# Minibinder variants against the CPS-53 (KpLE1) prophage protein

The target is the CPS-53 (KpLE1) prophage protein.

Target sequence: MASERSTDVQAFIGELDGGVFETKIGAVLSEVASGVMNTKTKGKVSLNLEIEPFDENRVKIKHKLSYVRPTNRGKISEEDTTETPMYVNRGGRLTILQEDQGQLLTLAGEPDGKLRAAGR

Starting binder: SERNRRILRKLRRLRKEMARLGLEYYQEQKAAGTGKTPLEILQEFKRLMAGYYRRQVAAILAQ

This is the structural model for those sequences.
């Protein structure tokens, strides 16, 4: 396996909010699709990701899910936003647990992953 | 390391379990005709399961 730079999209989405974000997406997609078929009117599902610094080796993923579901009486809109911290590994790869590839263990065998946390 | 890969596999399994349980809860609430939106239902699920999720994560990380 040559590339360690790309974020694993399936794992990344599934790890947001402990799996709850993924479940919300599924439920919302199905409800909007049903509303579209029932009314022959378009709906919308939007995902928004903002990435903010959190600490020395992590970012905070601010993830918003919003939708417009058409109904016989008009439309229903809803959104929510949650945050999930993620480690930024070599190459920008985002994971819920720090990968130890490139972990800076000293040649004396001491773990030094704290160098990233302490290296302000 | 092999330990970190094992932990990540278990965390992935936990999150897949949470997604499955969330979908089941959502389907039950929809069938009950409560009138709640999908986001209301799944925020409720998140609140109900928060303690379980935290305990499972702690157990996985302690291995």
């Amino acid at each position: 396996m040559a590339s360690e730079r790309s974020t694993d999209v399936q794992a990344f989405i599934g790890e947001l909010d402990g799996g709850v974000f993924e479940t919300k997406i599924g439920a919302v997609l199905s409800e909007v699709a049903s509303g579209v078929m029932n009314t022959k009117t378009k709906g919308k599902v939007s995902l928004n990701l903002e990435i903010e610094p959190f600490d020395e080796n992590r970012v905070k993923i601010k993830h918003k899910l919003s939708y417009v579901r058409p109904t016989n009486r008009g439309k229903i809109s809803e959104e929510d936003t949650t945050e999930t911290p993620m480690y930024v590994n070599r190459g920008g790869r985002l994971t819920i647990l720090q990968e130890d590839q490139g972990q800076l263990l000293t040649l004396a065998g001491e773990p030094d992953g704290k160098l990233r946390a302490a290296g302000r | 390391s092999e330990r970190n890969r094992r932990i990540l596999r278990k965390l992935r399994r936990l999150r897949k379990e949470m997604a499955r349980l969330g979908l089941e809860y959502y389907q039950e609430q929809k069938a009950a005709g409560t009138g709640k939106t999908p986001l209301e239902i799944l925020q409720e699920f998140k609140r109900l399961m928060a303690g379980y999720y935290r305990r499972q994560v702690a157990a996985i990380l302690a291995q």

All structures and binding changes here are computational predictions, with no measurement to confirm them.

## The target's V28 and L97 surfaces

Design 1 applies Y26W+L39H to the starting binder. Y26, on binder helix 1, touches target A27 and hydrogen-bonds to E31. L39, on binder helix 2, nestles among target K24, V28, Y67, E78 and E79. The pair is expected to weaken binding greatly, so the start remains the running best. No reliable bound structure emerges. A bulkier ring at 26 or a more polar one at 39 could be responsible.

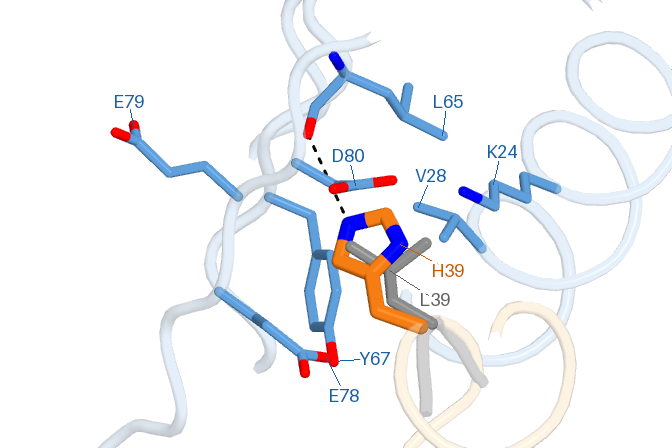
L39H among target K24, V28, Y67 and E78, with the old side chain gray, the new one orange and target residues blue. These views use one predicted model apiece and draw its polar contacts as dashes; the text counts only contacts that most of the models share.

Design 2 is L8R+A19R, on helix 1. Binder L8 touches target L97, while A19 makes a backbone hydrogen bond to target T23. The variant is predicted to behave much like the running best and is set aside. R8 keeps the contact and adds a hydrogen bond to the target's Q98 backbone, and R19 reaches target E22. Both sites seem to have room for arginine.

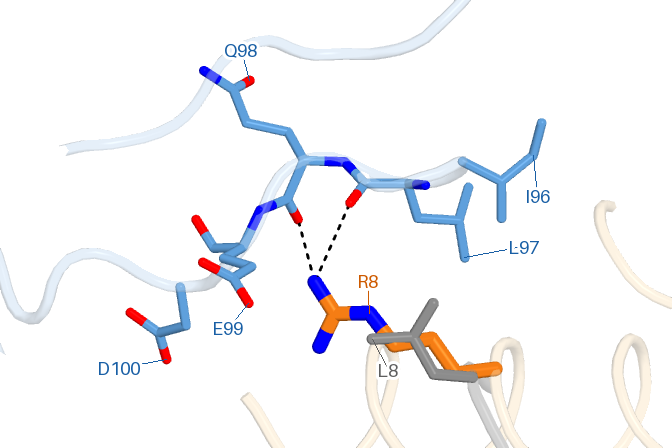
L8R beside target I96, L97 and Q98.

Design 3, L61A, shortens a helix 2 residue with no persistent target contact. The computed binding call is no real change, and leucine stays. A61 touches target A108, but this small contact apparently adds little.

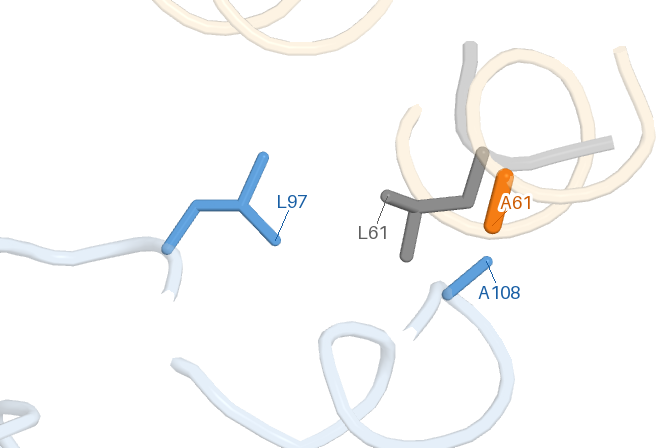
L61A with target L97 and A108.

Design 4 is S1K+A19Y. The binder's N-terminal S1 hydrogen-bonds to target D100, and A19 has its backbone bond to target T23. This binder is predicted to underperform the running best. K1 has no lasting partner, while Y19 rests against target E22 and T23. Losing serine's bonds or accommodating the large ring could explain the drop.

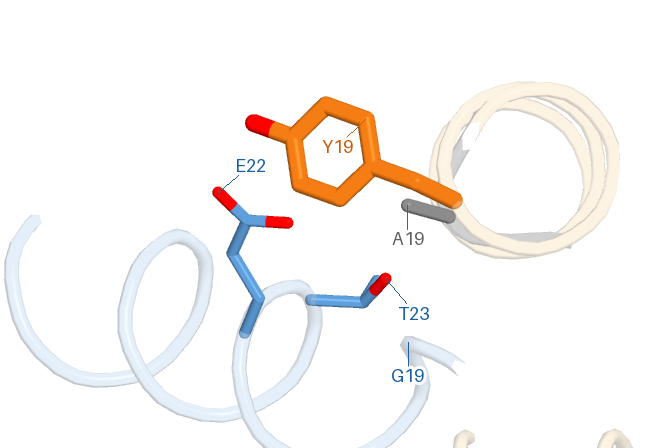
A19Y near target G19, E22 and T23.

Design 5, L39R, replaces the leucine lying against target V28, Y67 and their neighbors. It is expected to weaken binding sharply. The binder shifts, and R39 forms a salt bridge with target D80 but leaves K24, V28 and Y67. Binder Q43 also loses its hydrogen bond to target K24. A surface charge pair probably cannot repay the lost nonpolar packing.

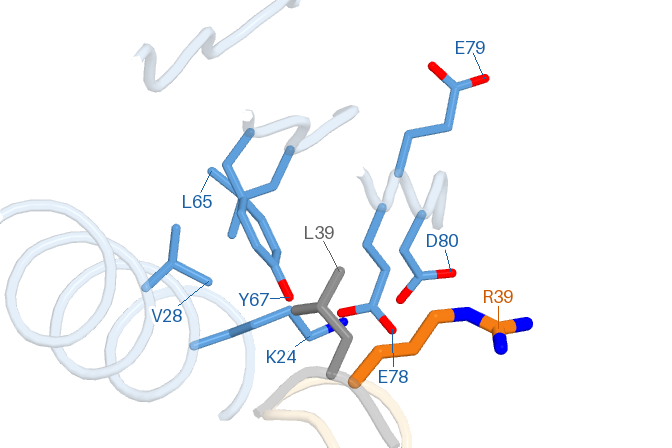
L39R amid target K24, V28, Y67, E78 and D80.

Design 6 is I7R, at a helix 1 residue touching target L97. The variant is predicted to behave as an improved binder and becomes the running best. R7 still touches that leucine, binder L11 joins it, and binder R15 trades target G18 for G14. These small changes do not clearly explain the gain, though arginine's greater preference for helices may help.

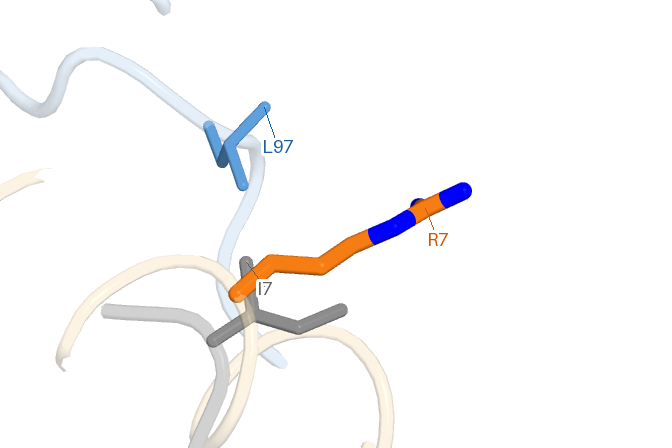
I7R next to target L97.

## The target's E15–K24 stretch and neighboring contacts

Design 7 adds R15H+K46Q. On helix 1, R15 touches target G14 and forms a salt bridge with E15. On helix 2, K46 pairs with target D17. The computed binding call is a gain, making I7R+R15H+K46Q the running best.

H15 hydrogen-bonds to target E15 and lies over G18 and G19, while binder R12 takes over the salt bridge. Q46 hydrogen-bonds to target D17 and K24 and touches V20. A flat ring may suit the exposed glycine backbone, and a neutral amide may fit between opposite charges better than lysine does. Neither mutation can be credited alone.

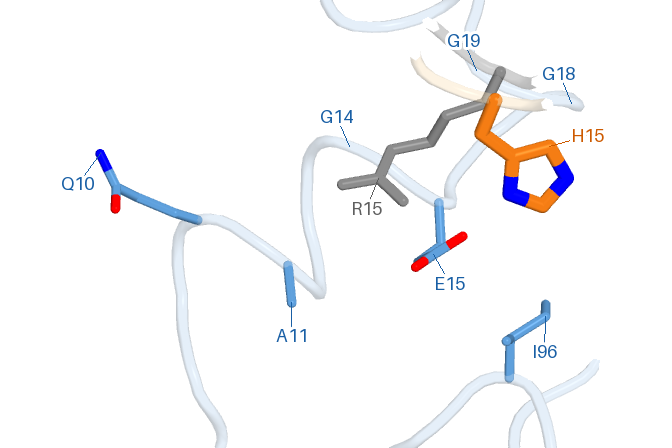
R15H with target G14, E15, G18 and G19.

Design 8, Q46N, shortens the amide side chain linking target D17 and K24. This binder is predicted to match the running best, which keeps glutamine. N46 holds only the bond to target K24, suggesting that a bond to D17 is dispensable.

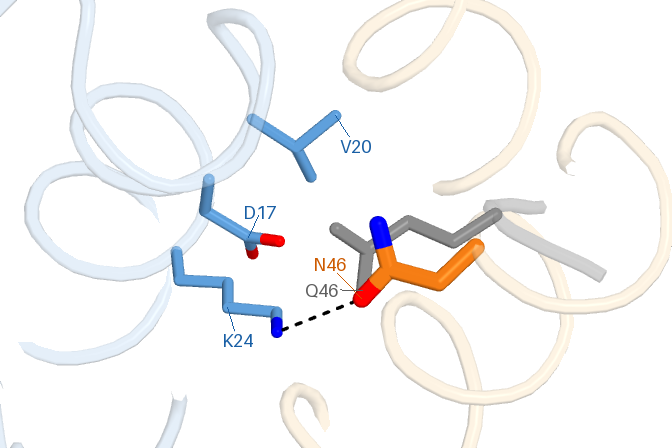
Q46N near target D17, V20 and K24.

Design 9 is N4Q+L8E, early in helix 1. N4 hydrogen-bonds to the target's Q98 backbone, and L8 touches target L97. The pair is expected to leave binding about as it is and is not kept. Q4 preserves the bond, while E8 only grazes the target leucine. Nonpolar contact from position 8 appears to matter little.

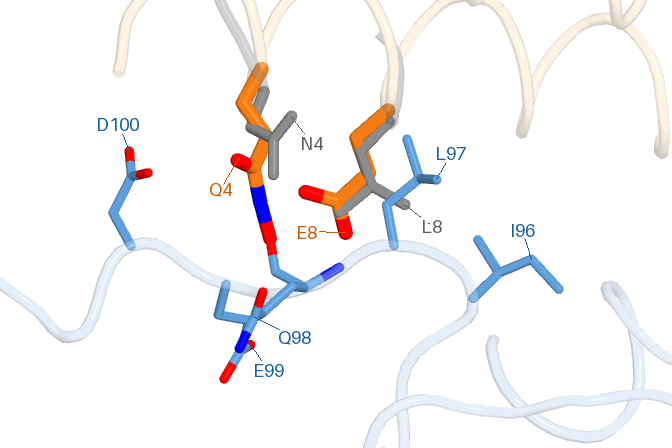
N4Q+L8E alongside target L97, Q98 and D100.

Design 10 is A19Q+L39N. Binder A19 meets target E22 and T23, and L39 fills the site by target V28 and Y67. The variant is modelled as a compromised binder. Q19 gains hydrogen bonds to target E22 and the G14 backbone, though binder H15 loses its bond to target E15. N39 contacts only target E78. Lost leucine packing is a plausible cause, as with L39R, but the pairing leaves this uncertain.

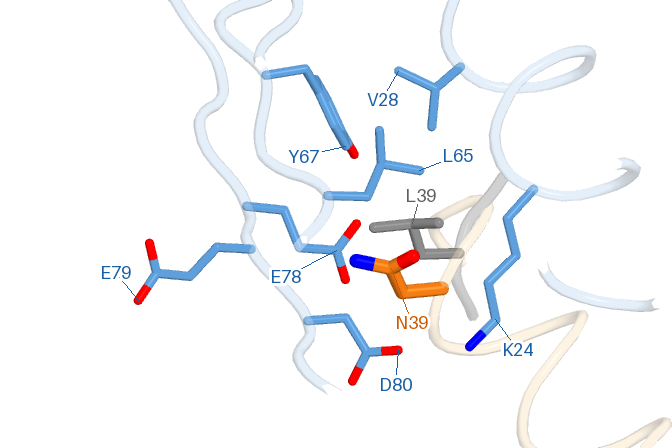
L39N among target V28, Y67 and E78.

Design 11 is H15R+K30N, both on helix 1. H15 bonds to target E15 and covers G18 and G19, while K30 forms a salt bridge with target E31. The predicted binding call is a loss. R15 pairs with target E15 in place of binder R12, and N30 scarcely reaches target E31. Either the exchange of partners or the missing lysine charge could be costly.

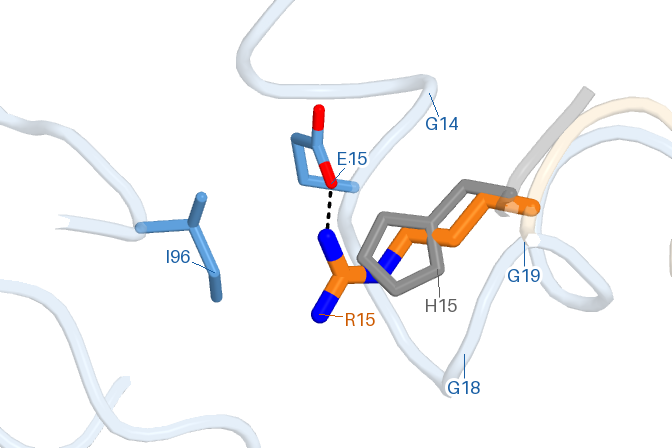
H15R with target E15, G18, G19 and I96.

## Along the target helix from V20 to E31

Design 12 is P38L+Y53A. P38, at the start of binder helix 2, touches target E31, and Y53, farther along, covers target G18. This binder is predicted to fall far short of the running best. L38 adds contact with target A27 and V28, but binder L39 loses its hold on the latter, and A53 no longer reaches the target. Crowding beside L39, removal of the aromatic ring, or both may be to blame.

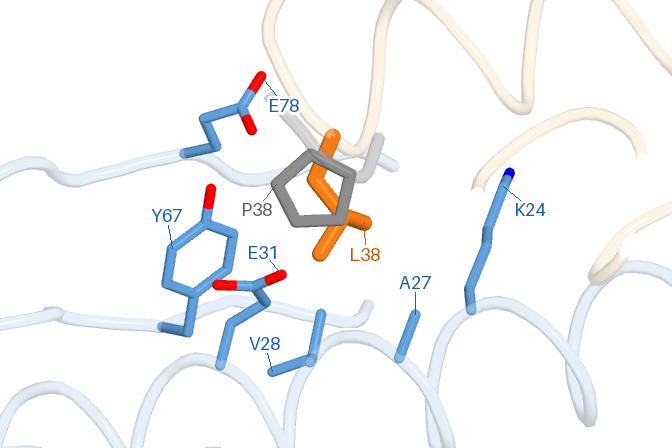
P38L facing target A27, V28 and E31.

Design 13, G22Y, changes a helix 1 glycine that just brushes target T23. It is expected to weaken binding severely. The variant has no dependable bound structure, so contacts cannot explain the result. Most likely the binder and target helices pass too closely here to admit a ring.

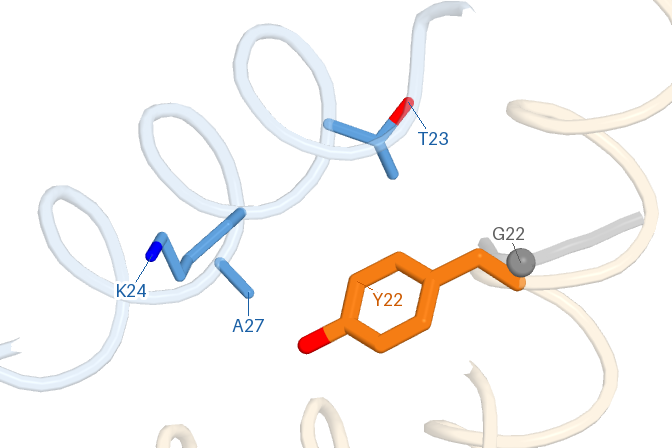
G22Y opposite target T23, K24 and A27.

Design 14 combines N4Q+Q46N. Binder N4 bonds to the target's Q98 backbone, and Q46 to target D17 and K24. The variant is computed to be roughly equivalent to the running best and is not carried forward. Q4 now only skims the target, and N46 again bonds to target K24 alone. Exact amide reach seems unimportant at either position.

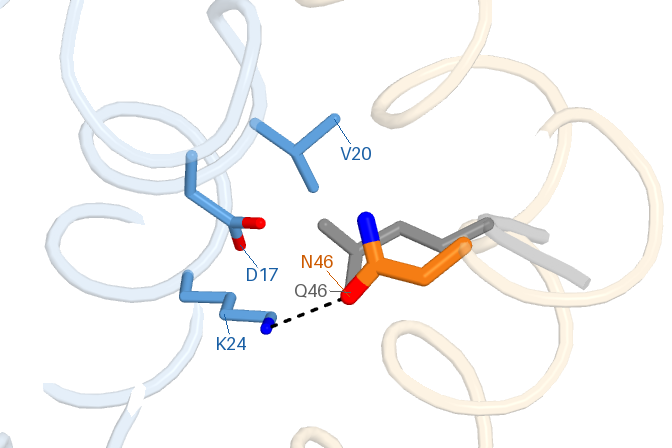
Q46N beside target D17, V20 and K24.

## Around target L97, D80 and E15

Design 15, L8Y, puts an aromatic ring in place of the leucine touching target L97. The predicted binding call is no appreciable change, so leucine stays. Y8 spreads across target I96 and L97. With arginine and glutamate also tolerated in paired mutations, position 8 looks like a permissive edge of the interface.

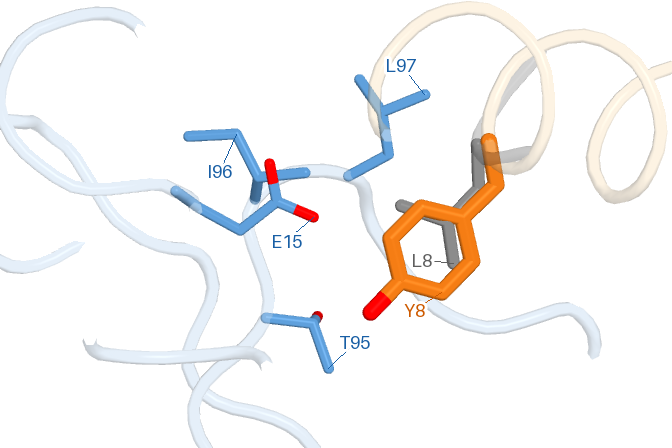
L8Y near target I96 and L97.

Design 16 tries L39R on the running best, where L39 contacts target K24, V28, Y67 and E78 through D80. This binder is predicted to underperform the running best by a wide margin. R39 again pairs with target D80 and abandons K24, V28 and Y67. The same result in both backgrounds suggests that this site needs a nonpolar side chain despite the acids around it.

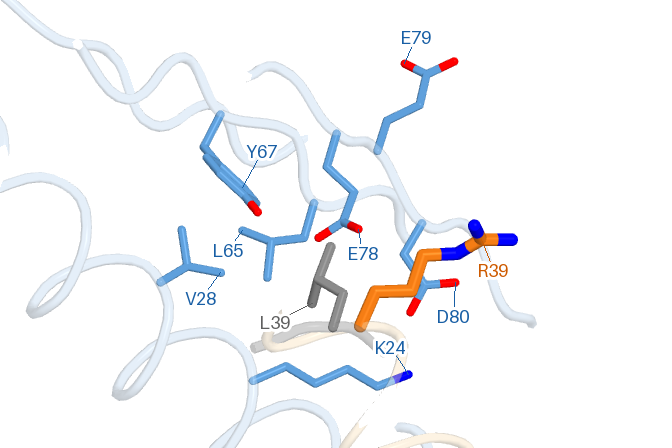
L39R with target V28, Y67, E78 and D80.

Design 17 is L11R+Q43R. L11, on helix 1, touches target L97, and Q43, on helix 2, hydrogen-bonds to target D80. The pair is expected to leave binding essentially unchanged and is set aside. R11 moves to target I96, and R43 forms salt bridges with target E78 and D80. The cost of drawing these charges out of water may cancel their attraction, or the mutations may offset each other.

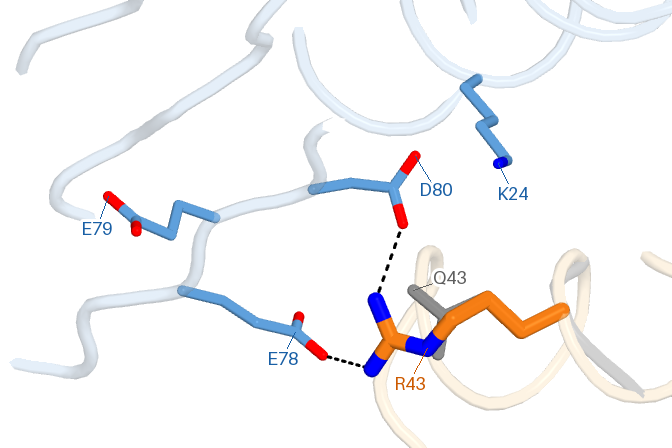
Q43R near target K24, E78 and D80.

Design 18, L11V, trims the binder leucine resting on target L97. The variant is predicted to behave on a par with the running best and is not kept. V11 touches target I96 and L97, while binder N4 loses its bond to the target backbone. A smaller nonpolar side chain seems sufficient here.

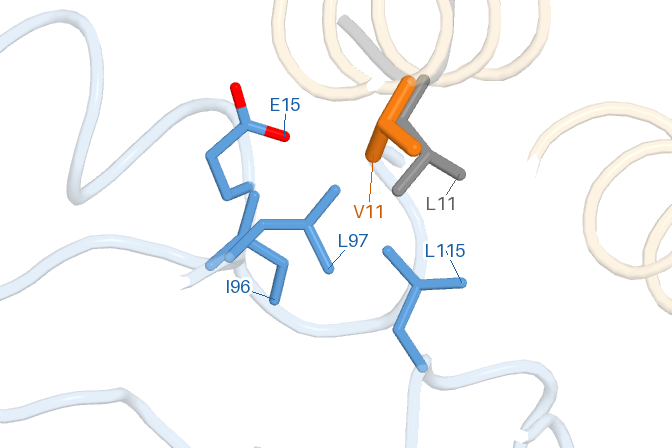
L11V beside target I96 and L97.

Design 19 is K10A+H15R, on helix 1. K10 has no regular target partner, while H15 bonds to target E15 and lies against G18 and G19. The computed binding call is a loss. A10 stays clear of the target, and R15 keeps histidine's neighbors without its hydrogen bond. Both designs that restore R15 fare worse, which points toward a preference for histidine, although each carries another mutation.

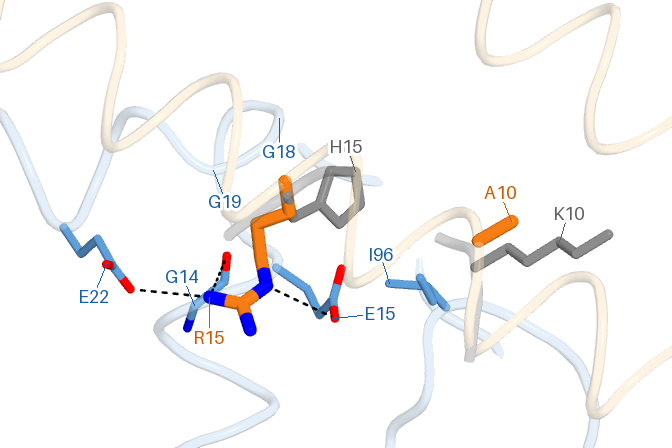
K10A+H15R with target E15, G18 and G19.

## The whole interface

The best design overall is design 7, which carries I7R+R15H+K46Q and is predicted to bind far better than the start.

Final binder: SERNRRRLRKLRRLHKEMARLGLEYYQEQKAAGTGKTPLEILQEFQRLMAGYYRRQVAAILAQ

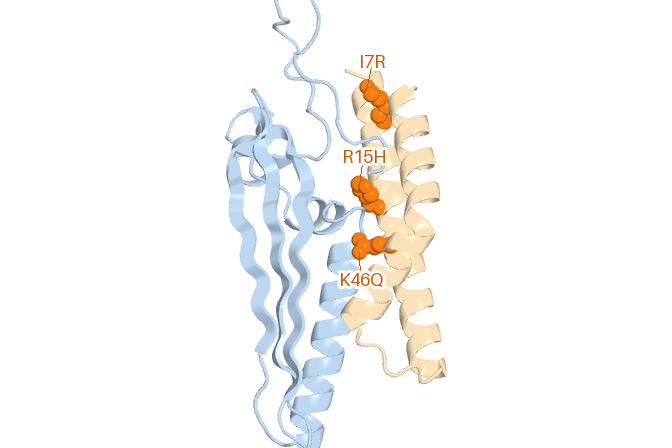
The final complex, with the target pale blue, the binder pale orange and the side chains changed by I7R+R15H+K46Q as orange spheres.

The predictions most clearly favor a nonpolar side chain such as leucine at binder position 39, against target V28 and Y67, and very little bulk at position 22, opposite target T23. They also favor arginine at 7, and histidine at 15 together with a neutral amide at 46, facing the target's E15–K24 stretch.

Paired mutations give less certain support for keeping binder Y26 and K30 as polar partners of target E31, the compact P38 beside L39, the Y53 ring over target G18, and S1 near target D100. Binder positions 4, 8, 11, 43 and 61 tolerate the substitutions tried, with no predicted benefit from added contacts.

The predictions argue against a large ring at 22, against returning to arginine at 15, and above all against trading the nonpolar packing at 39 for a salt bridge or hydrogen bond.